User: My starting design is a 125-residue nanobody against an alphaproteobacterial (S)-ureidoglycine aminohydrolase cupin domain-containing protein.

Nanobody: EVQLVESGGGLVQPGGSLRLSCAASGFTFEYYEMSWVRQAPGKGLEWVATIFGNGDIAYYVDSVKGRFTISRDNAKKSLYLQMNSLRAEDTAVYYCARESGGHLFGFLPEGVKHRGQGTLVTVSS

Target: MSNQTITRIDQNVPVIESDISSEKLVSGNAATKLWNAFSDSTEQFHVGQWSSEPCKLNVSYSENELCVLVEGTATIENQDGESWTYSEGDAFIIPAGFIGTWESVTAVRKIYAAFELA

Predicted structure:
């Protein structure tokens, strides 16, 4: 039928700019940008880039997400107070069911790959 | 399959109260932020409230703050909306909805992919 093509993960797709809602924003700048480069036909698998200004926000994950930081430093903290800090070049997974905070210590940009279970 | 079934709607006088329920199945309920959205006659969908998967953080549209309380019982896979001090403008079909995505997609205005059939709330004298 139709042939599949290869998708470059970059910023050559329409950007979605949005502000983190005041209830989710703990501190800092609400501005974010999203370049969702690929979503599969099931709408369960999404890959792209996301950026934020320095901020801290409450997060709740329904999907497993690979994060690769390409710019900046982020600290993720769970509800028990454990924290993990990552910088440019680091890759990590935030698993489905995670609840806590994401802090962009500096402005950050990441490549993400997210899989929603259902 | 994801299934959401709302109940608890009805006719109530201004100033009255109702408690809506939503039974969820087909997914890991506690992983998902859950929302109530409503549609007044002849209007589009309006987001009402959202609650984090563990129930610890909830958000409300300004018009219902202080009057409505969203809650969940993860053991029962159930979502609730306690509606107090009801006003005529609260008249709507109320839908239980599962939010999509973590912080990446939950910031987008198009959050309602999975919702139930709705339950009608009518507030009138």
């Amino acid at each position: 039928m139709s042939n599949q093509t290869i998708t470059r993960i970059d910023q050559n797709v329409p950007v979605i700019e949005s502000d983190i809602s005041s209830e989710k924003l703990v501190s800092g700048n609400a501005a974010t940008k999203l370049w969702n480069a690929f979503s599969d036909s099931t709408e369960q698998f999404h890959v792209g880039q996301w950026s934020s200004e320095p901020c801290k926000l409450n997060v709740s994950y329904s999907e497993n997400e690979l994060c690769v930081l390409v710019e900046g430093t982020a600290t993720i903290e769970n509800q028990d107070g454990e924290s993990w800090t990552y910088s440019e070049g680091d890759a990590f997974i935030i698993p489905a069911g995670f609840i806590g905070t994401w802090e962009s210590v500096t402005a950050v940009r990441k490549i993400y790959a997210a899989f929603e279970l259902a | 399959e994801v299934q959401l079934v709302e109940s608890g709607g009805g006719l109530v006088q201004p100033g009255g109260s109702l408690r809506l329920s939503c039974a969820a199945s087909g997914f890991t309920f506690e992983y998902y932020e859950m929302s109530w959205v409503r549609q007044a006659p002849g209007k589009g969908l309006e987001w009402v409230a959202t609650i984090f998967g563990n129930g610890d953080i909830a958000y409300y549209v300004d018009s219902v703050k202080g009057r409505f309380t969203i809650s969940r019982d993860n053991a029962k896979k159930s979502l609730y909306l306690q509606m107090n001090s009801l006003r005529a403008e609260d008249t709507a079909v109320y839908y239980c909805a599962r939010e999509s995505g973590g912080h990446l997609f939950g910031f987008l205005p198009e959050g309602v992919k999975h919702r139930g059939q709705g339950t009608l709330v009518t507030v009138s004298s």

How does it sit?

Reply: The structures and outcomes here are all computed predictions, untested by experiment. Numbering is sequential along each chain, without an antibody scheme.

In CDR1, Y31 lies against target A96, G97 and L117, and Y32 against target S62 and E116, while E33 forms a salt bridge with target K24. In CDR2, F52 covers target N58, V59, S60 and I99. In CDR3, R98 pairs with target E116, and H103, L104 and F105 reach the target's strands around H46 and W50.

User: Taking that as the parent, what does Y32I/E99H do?

Reply: Y32I/E99H ranks lower. I32 keeps the tyrosine's contact with target S62 but loses target E116, and H99, like the glutamate it replaces, only grazes the surface. Lost ring packing may matter, though the mutations cannot be judged separately.

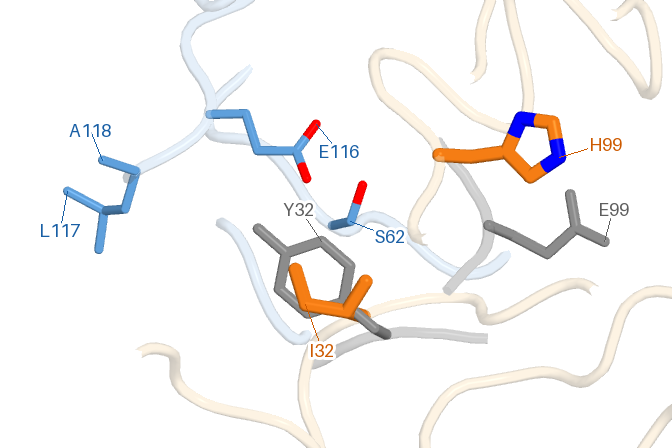
Y32I/E99H near target S62 and E116, with old side chains gray, new ones orange and target residues blue. In every panel, a dashed line is a polar contact in that particular model; a bond that most other predictions lack is treated as absent in the text.

User: What about G53R/G106R?

Reply: G53R/G106R is predicted to weaken binding. Where the glycines made little contact, R53 hydrogen-bonds to the target backbone at G97, and R106 does so at N58. However, R106 brings positive charge close to target K24, and binder N54 loses its hydrogen bond to target Q79. These costs may outweigh the gains.

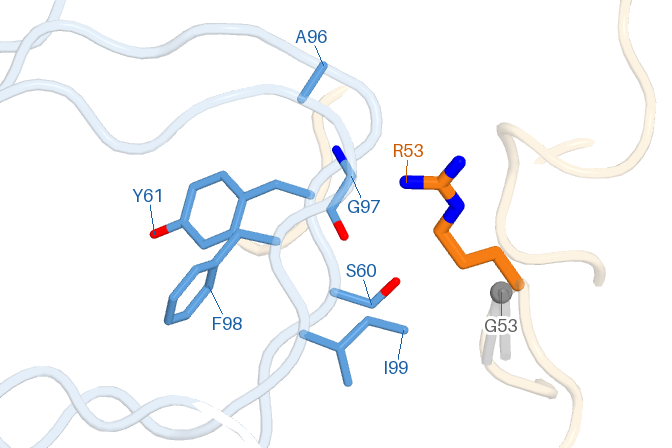
G53R beside target G97 and I99.

User: And N54G/G101P?

Reply: N54G/G101P is predicted to destabilize the complex. P101 settles against target H46 and E63, where glycine offered little, but G54 gives up the hydrogen bond to target Q79 and most contact with target I99. Either that loss or proline's backbone constraint could be responsible.

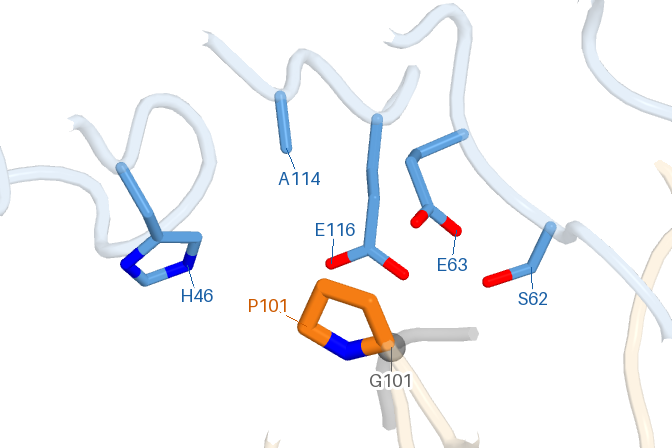
G101P near target H46 and E63.

User: How does F52Q/Y59R fare?

Reply: F52Q/Y59R ranks far lower. Q52 has no lasting contact with the target patch that phenylalanine covered. R59 gains a salt bridge to target E23 but drops tyrosine's contact with target K24. Losing the F52 ring is a plausible cause, although R59 may contribute.

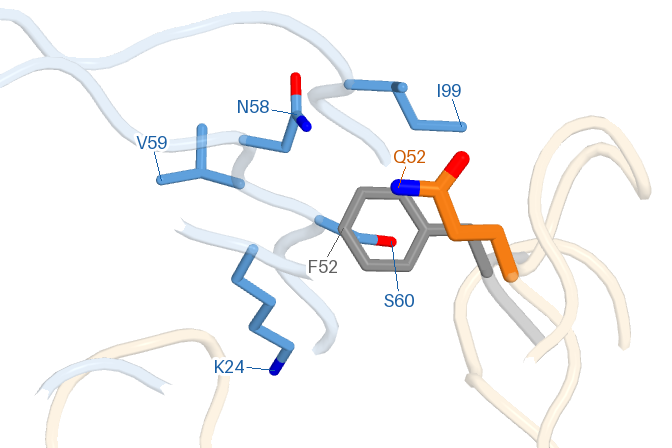
F52Q with target N58, V59, S60 and I99.

User: What happens with L104M?

Reply: L104M ranks about level, so the parent stays. Leucine rests against target W50, E65 and Y112, whereas methionine holds no consistent contact. Neighbouring H103 and F105 pick up target Y112 and L57 respectively, so the loop may compensate by rearranging.

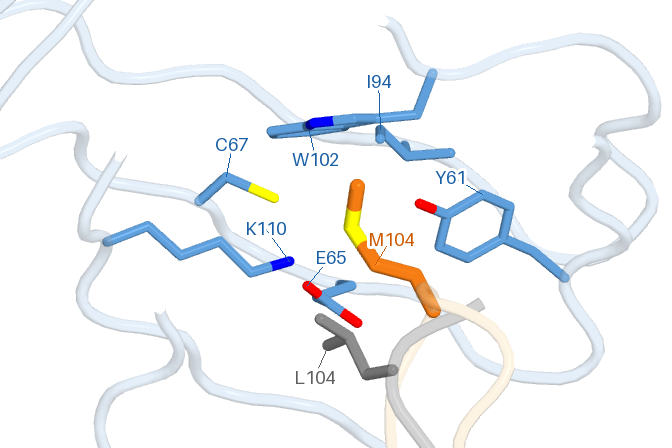
L104M near target Y61, E65 and K110, with the old binder overlaid on the new pose.

User: And G101F?

Reply: G101F is predicted to strengthen binding greatly, and this mutant becomes the parent. Glycine only skimmed the target, but phenylalanine nestles among target Q44, H46, E63, A114, F115 and E116. Its backbone and binder S100 also hydrogen-bond to target E116. The large ring seems to fill space left empty before.

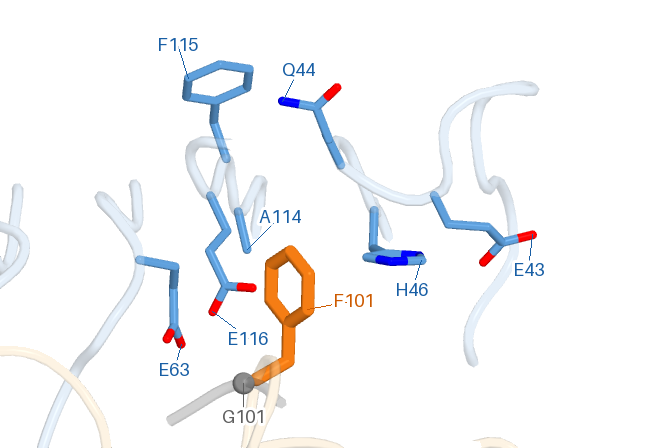
G101F among target Q44, H46, E63, A114 and E116.

User: What does Y32R/F101T do?

Reply: Y32R/F101T is far less likely to bind, by the model. Threonine merely brushes the site the ring occupied, probably being too small to fill it. R32 turns tyrosine's contact with target E116 into a salt bridge, but binder R98 loses its own bridge to that residue.

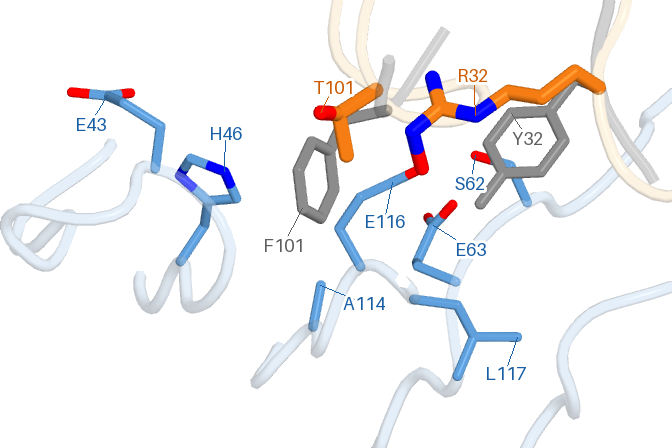
Y32R/F101T near target H46, S62, E63 and E116.

User: How about N54V/H103I?

Reply: N54V/H103I ranks below the parent. V54 touches target I99 as asparagine did. I103 lies against target V59 and Y61, but cannot supply histidine's hydrogen bond to the latter. This suggests a preference for a polar group there, without clearing N54V.

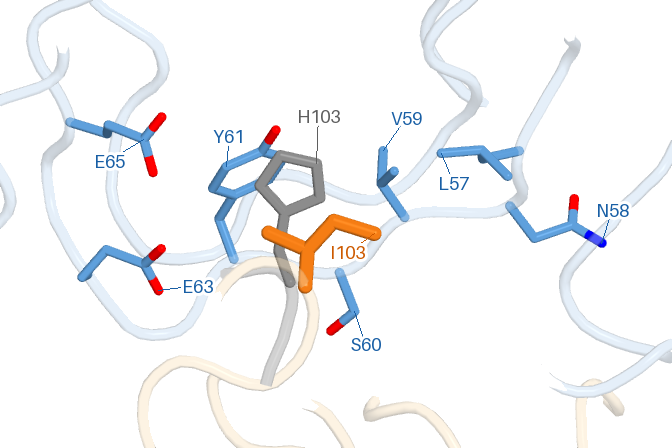
H103I beside target V59 and Y61.

User: And F107Y?

Reply: F107Y leaves predicted binding about unchanged and is not adopted here. Phenylalanine has no stable target contact, while tyrosine touches and hydrogen-bonds to target K24. That bond may do little more than replace one to water.

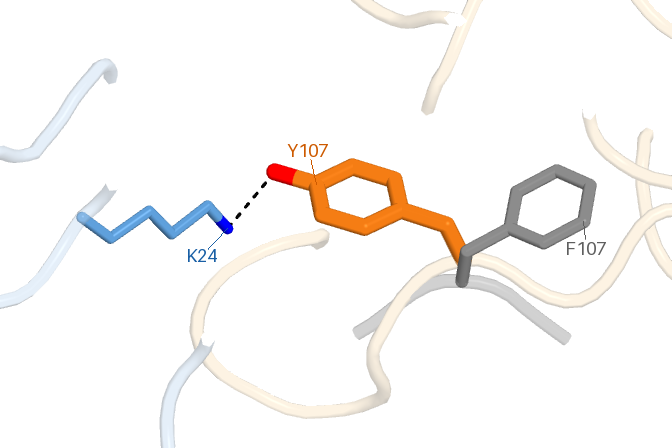
F107Y with target K24.

User: What about K113R?

Reply: K113R ranks about the same, and the parent stands. Lysine hydrogen-bonds to the backbone of target E43, and arginine forms a salt bridge with that residue instead, apparently an even trade.

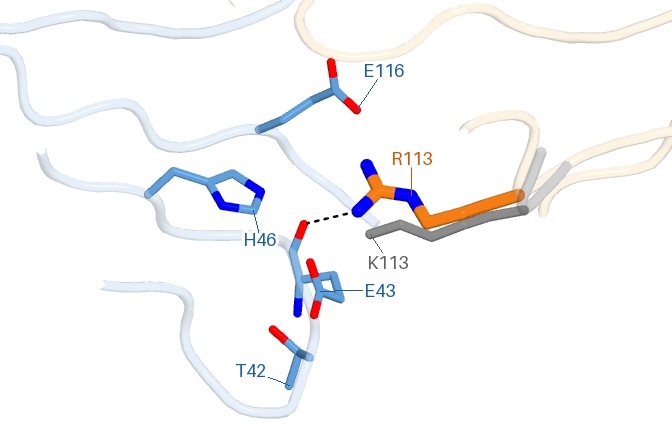
K113R near target T42 and E43.

User: What does R98G do?

Reply: R98G is predicted to destabilize the complex. The salt bridge to target E116 disappears, and glycine puts nothing in its place. As a lone mutation, it shows that the model favors this arginine, probably for that charge pairing.

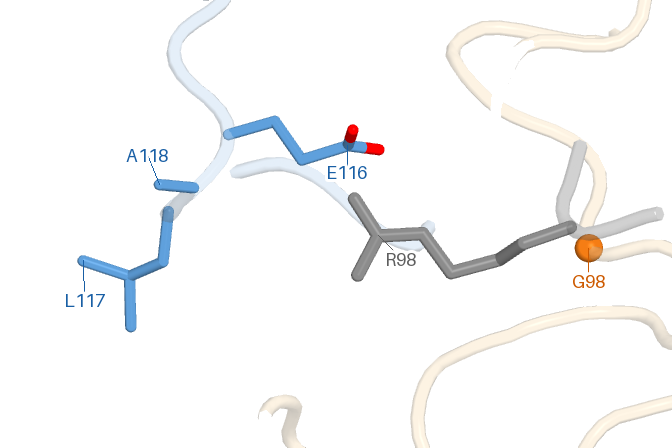
R98G near target E116, L117 and A118.

User: How does Y31Q/Y59K fare?

Reply: By the model, Y31Q/Y59K is less likely to bind. Q31 preserves contact with target A96 and G97. K59 replaces tyrosine's hydrogen bond to target K24 with a nearby like charge. Repulsion is a reasonable explanation, though losing the Y31 ring could also count.

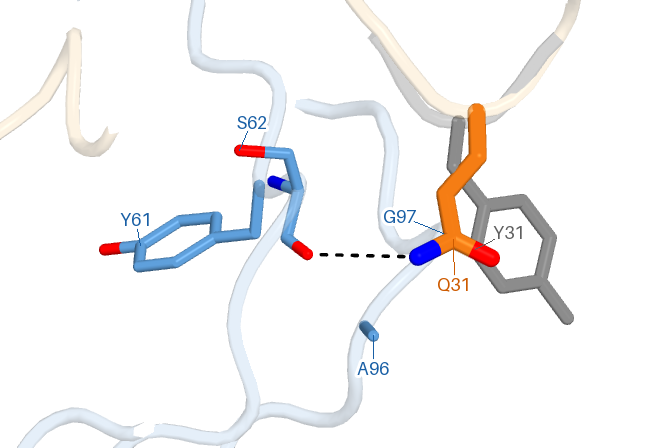
Y31Q beside target A96 and G97.

User: And G53P/F107Y?

Reply: G53P/F107Y is predicted to stabilize the complex and becomes the parent. Proline presses against target S60 and I99, which glycine scarcely reached, and binder E33 gains a hydrogen bond to target S60. Y107 again bonds to target K24. Since F107Y alone was neutral, the gain points to P53, perhaps through snug packing and a stiffer loop.

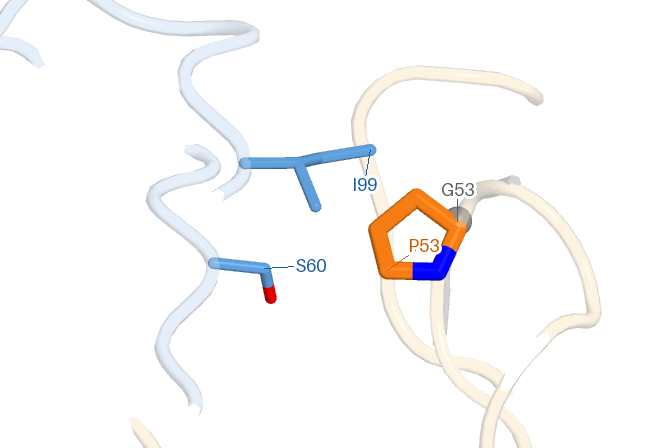
G53P with target S60 and I99.

User: What happens with Y32H/Y59E?

Reply: Y32H/Y59E ranks higher, and both mutations carry forward. H32 retains tyrosine's contacts with target S62 and E116. Where Y59 simply leaned on target E23 and K24, E59 forms a salt bridge with target K24 and a hydrogen bond to target S21. These may outweigh repulsion from nearby target E23, but H32 could share the credit.

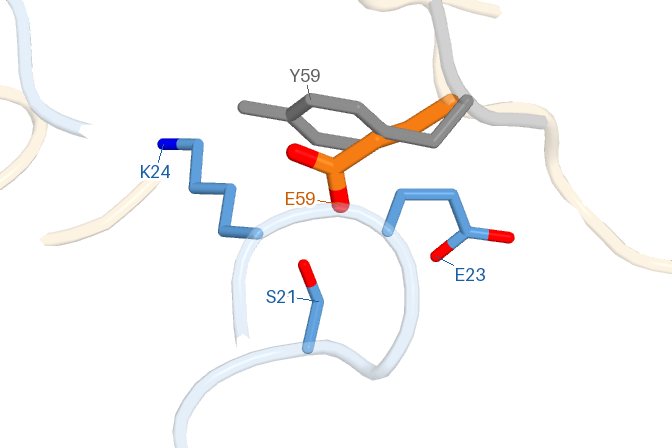
Y59E beside target S21, E23 and K24.

User: How about Y31A/I57R?

Reply: Y31A/I57R is predicted to weaken binding, so the parent stays. Alanine loses tyrosine's contacts with target A96 and G97. R57 adds a hydrogen bond to target N58 but gives up isoleucine's contact with target E23. Lost packing at either position could explain the result.

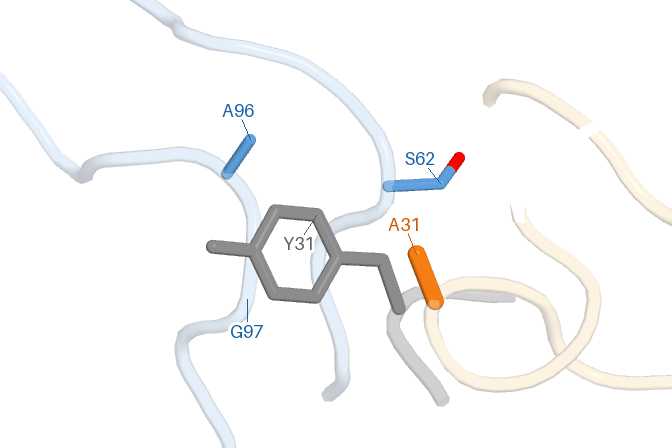
Y31A near target S62, A96 and G97.

User: Which design is best overall?

Reply: The Y32H/G53P/Y59E/G101F/F107Y mutant, which ranks far above the start and has a confidently predicted interface.

Its sequence is: EVQLVESGGGLVQPGGSLRLSCAASGFTFEYHEMSWVRQAPGKGLEWVATIFPNGDIAEYVDSVKGRFTISRDNAKKSLYLQMNSLRAEDTAVYYCARESFGHLFGYLPEGVKHRGQGTLVTVSS

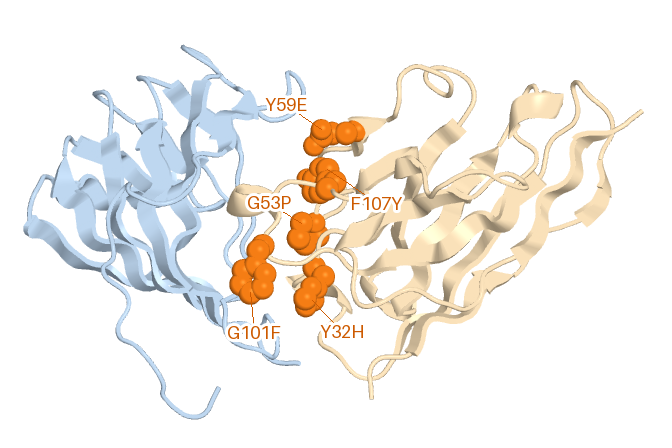
The whole final complex, with the target pale blue, the binder pale orange and side chains that differ from the start as orange spheres.

User: What does this target want from a binder?

Reply: The predictions most clearly favor a large aromatic side chain at binder position 101, against target H46, E63 and A114, and an arginine at binder position 98 to pair with target E116. They also favor a compact proline at binder position 53, against target S60 and I99.

Evidence from paired mutations is less certain. It supports an aromatic F52 over target N58 to S60, a bulky Y31 against target A96 and G97, a hydrogen-bonding H103, and an acidic E59 facing target K24. Binder positions 104, 107 and 113 tolerate the conservative swaps tried.

The predictions argue against shrinking binder F101 or F52, removing R98, or placing positive charge near target K24 from binder positions 59 or 106. An added hydrogen bond or salt bridge is not enough by itself, especially if existing packing is lost.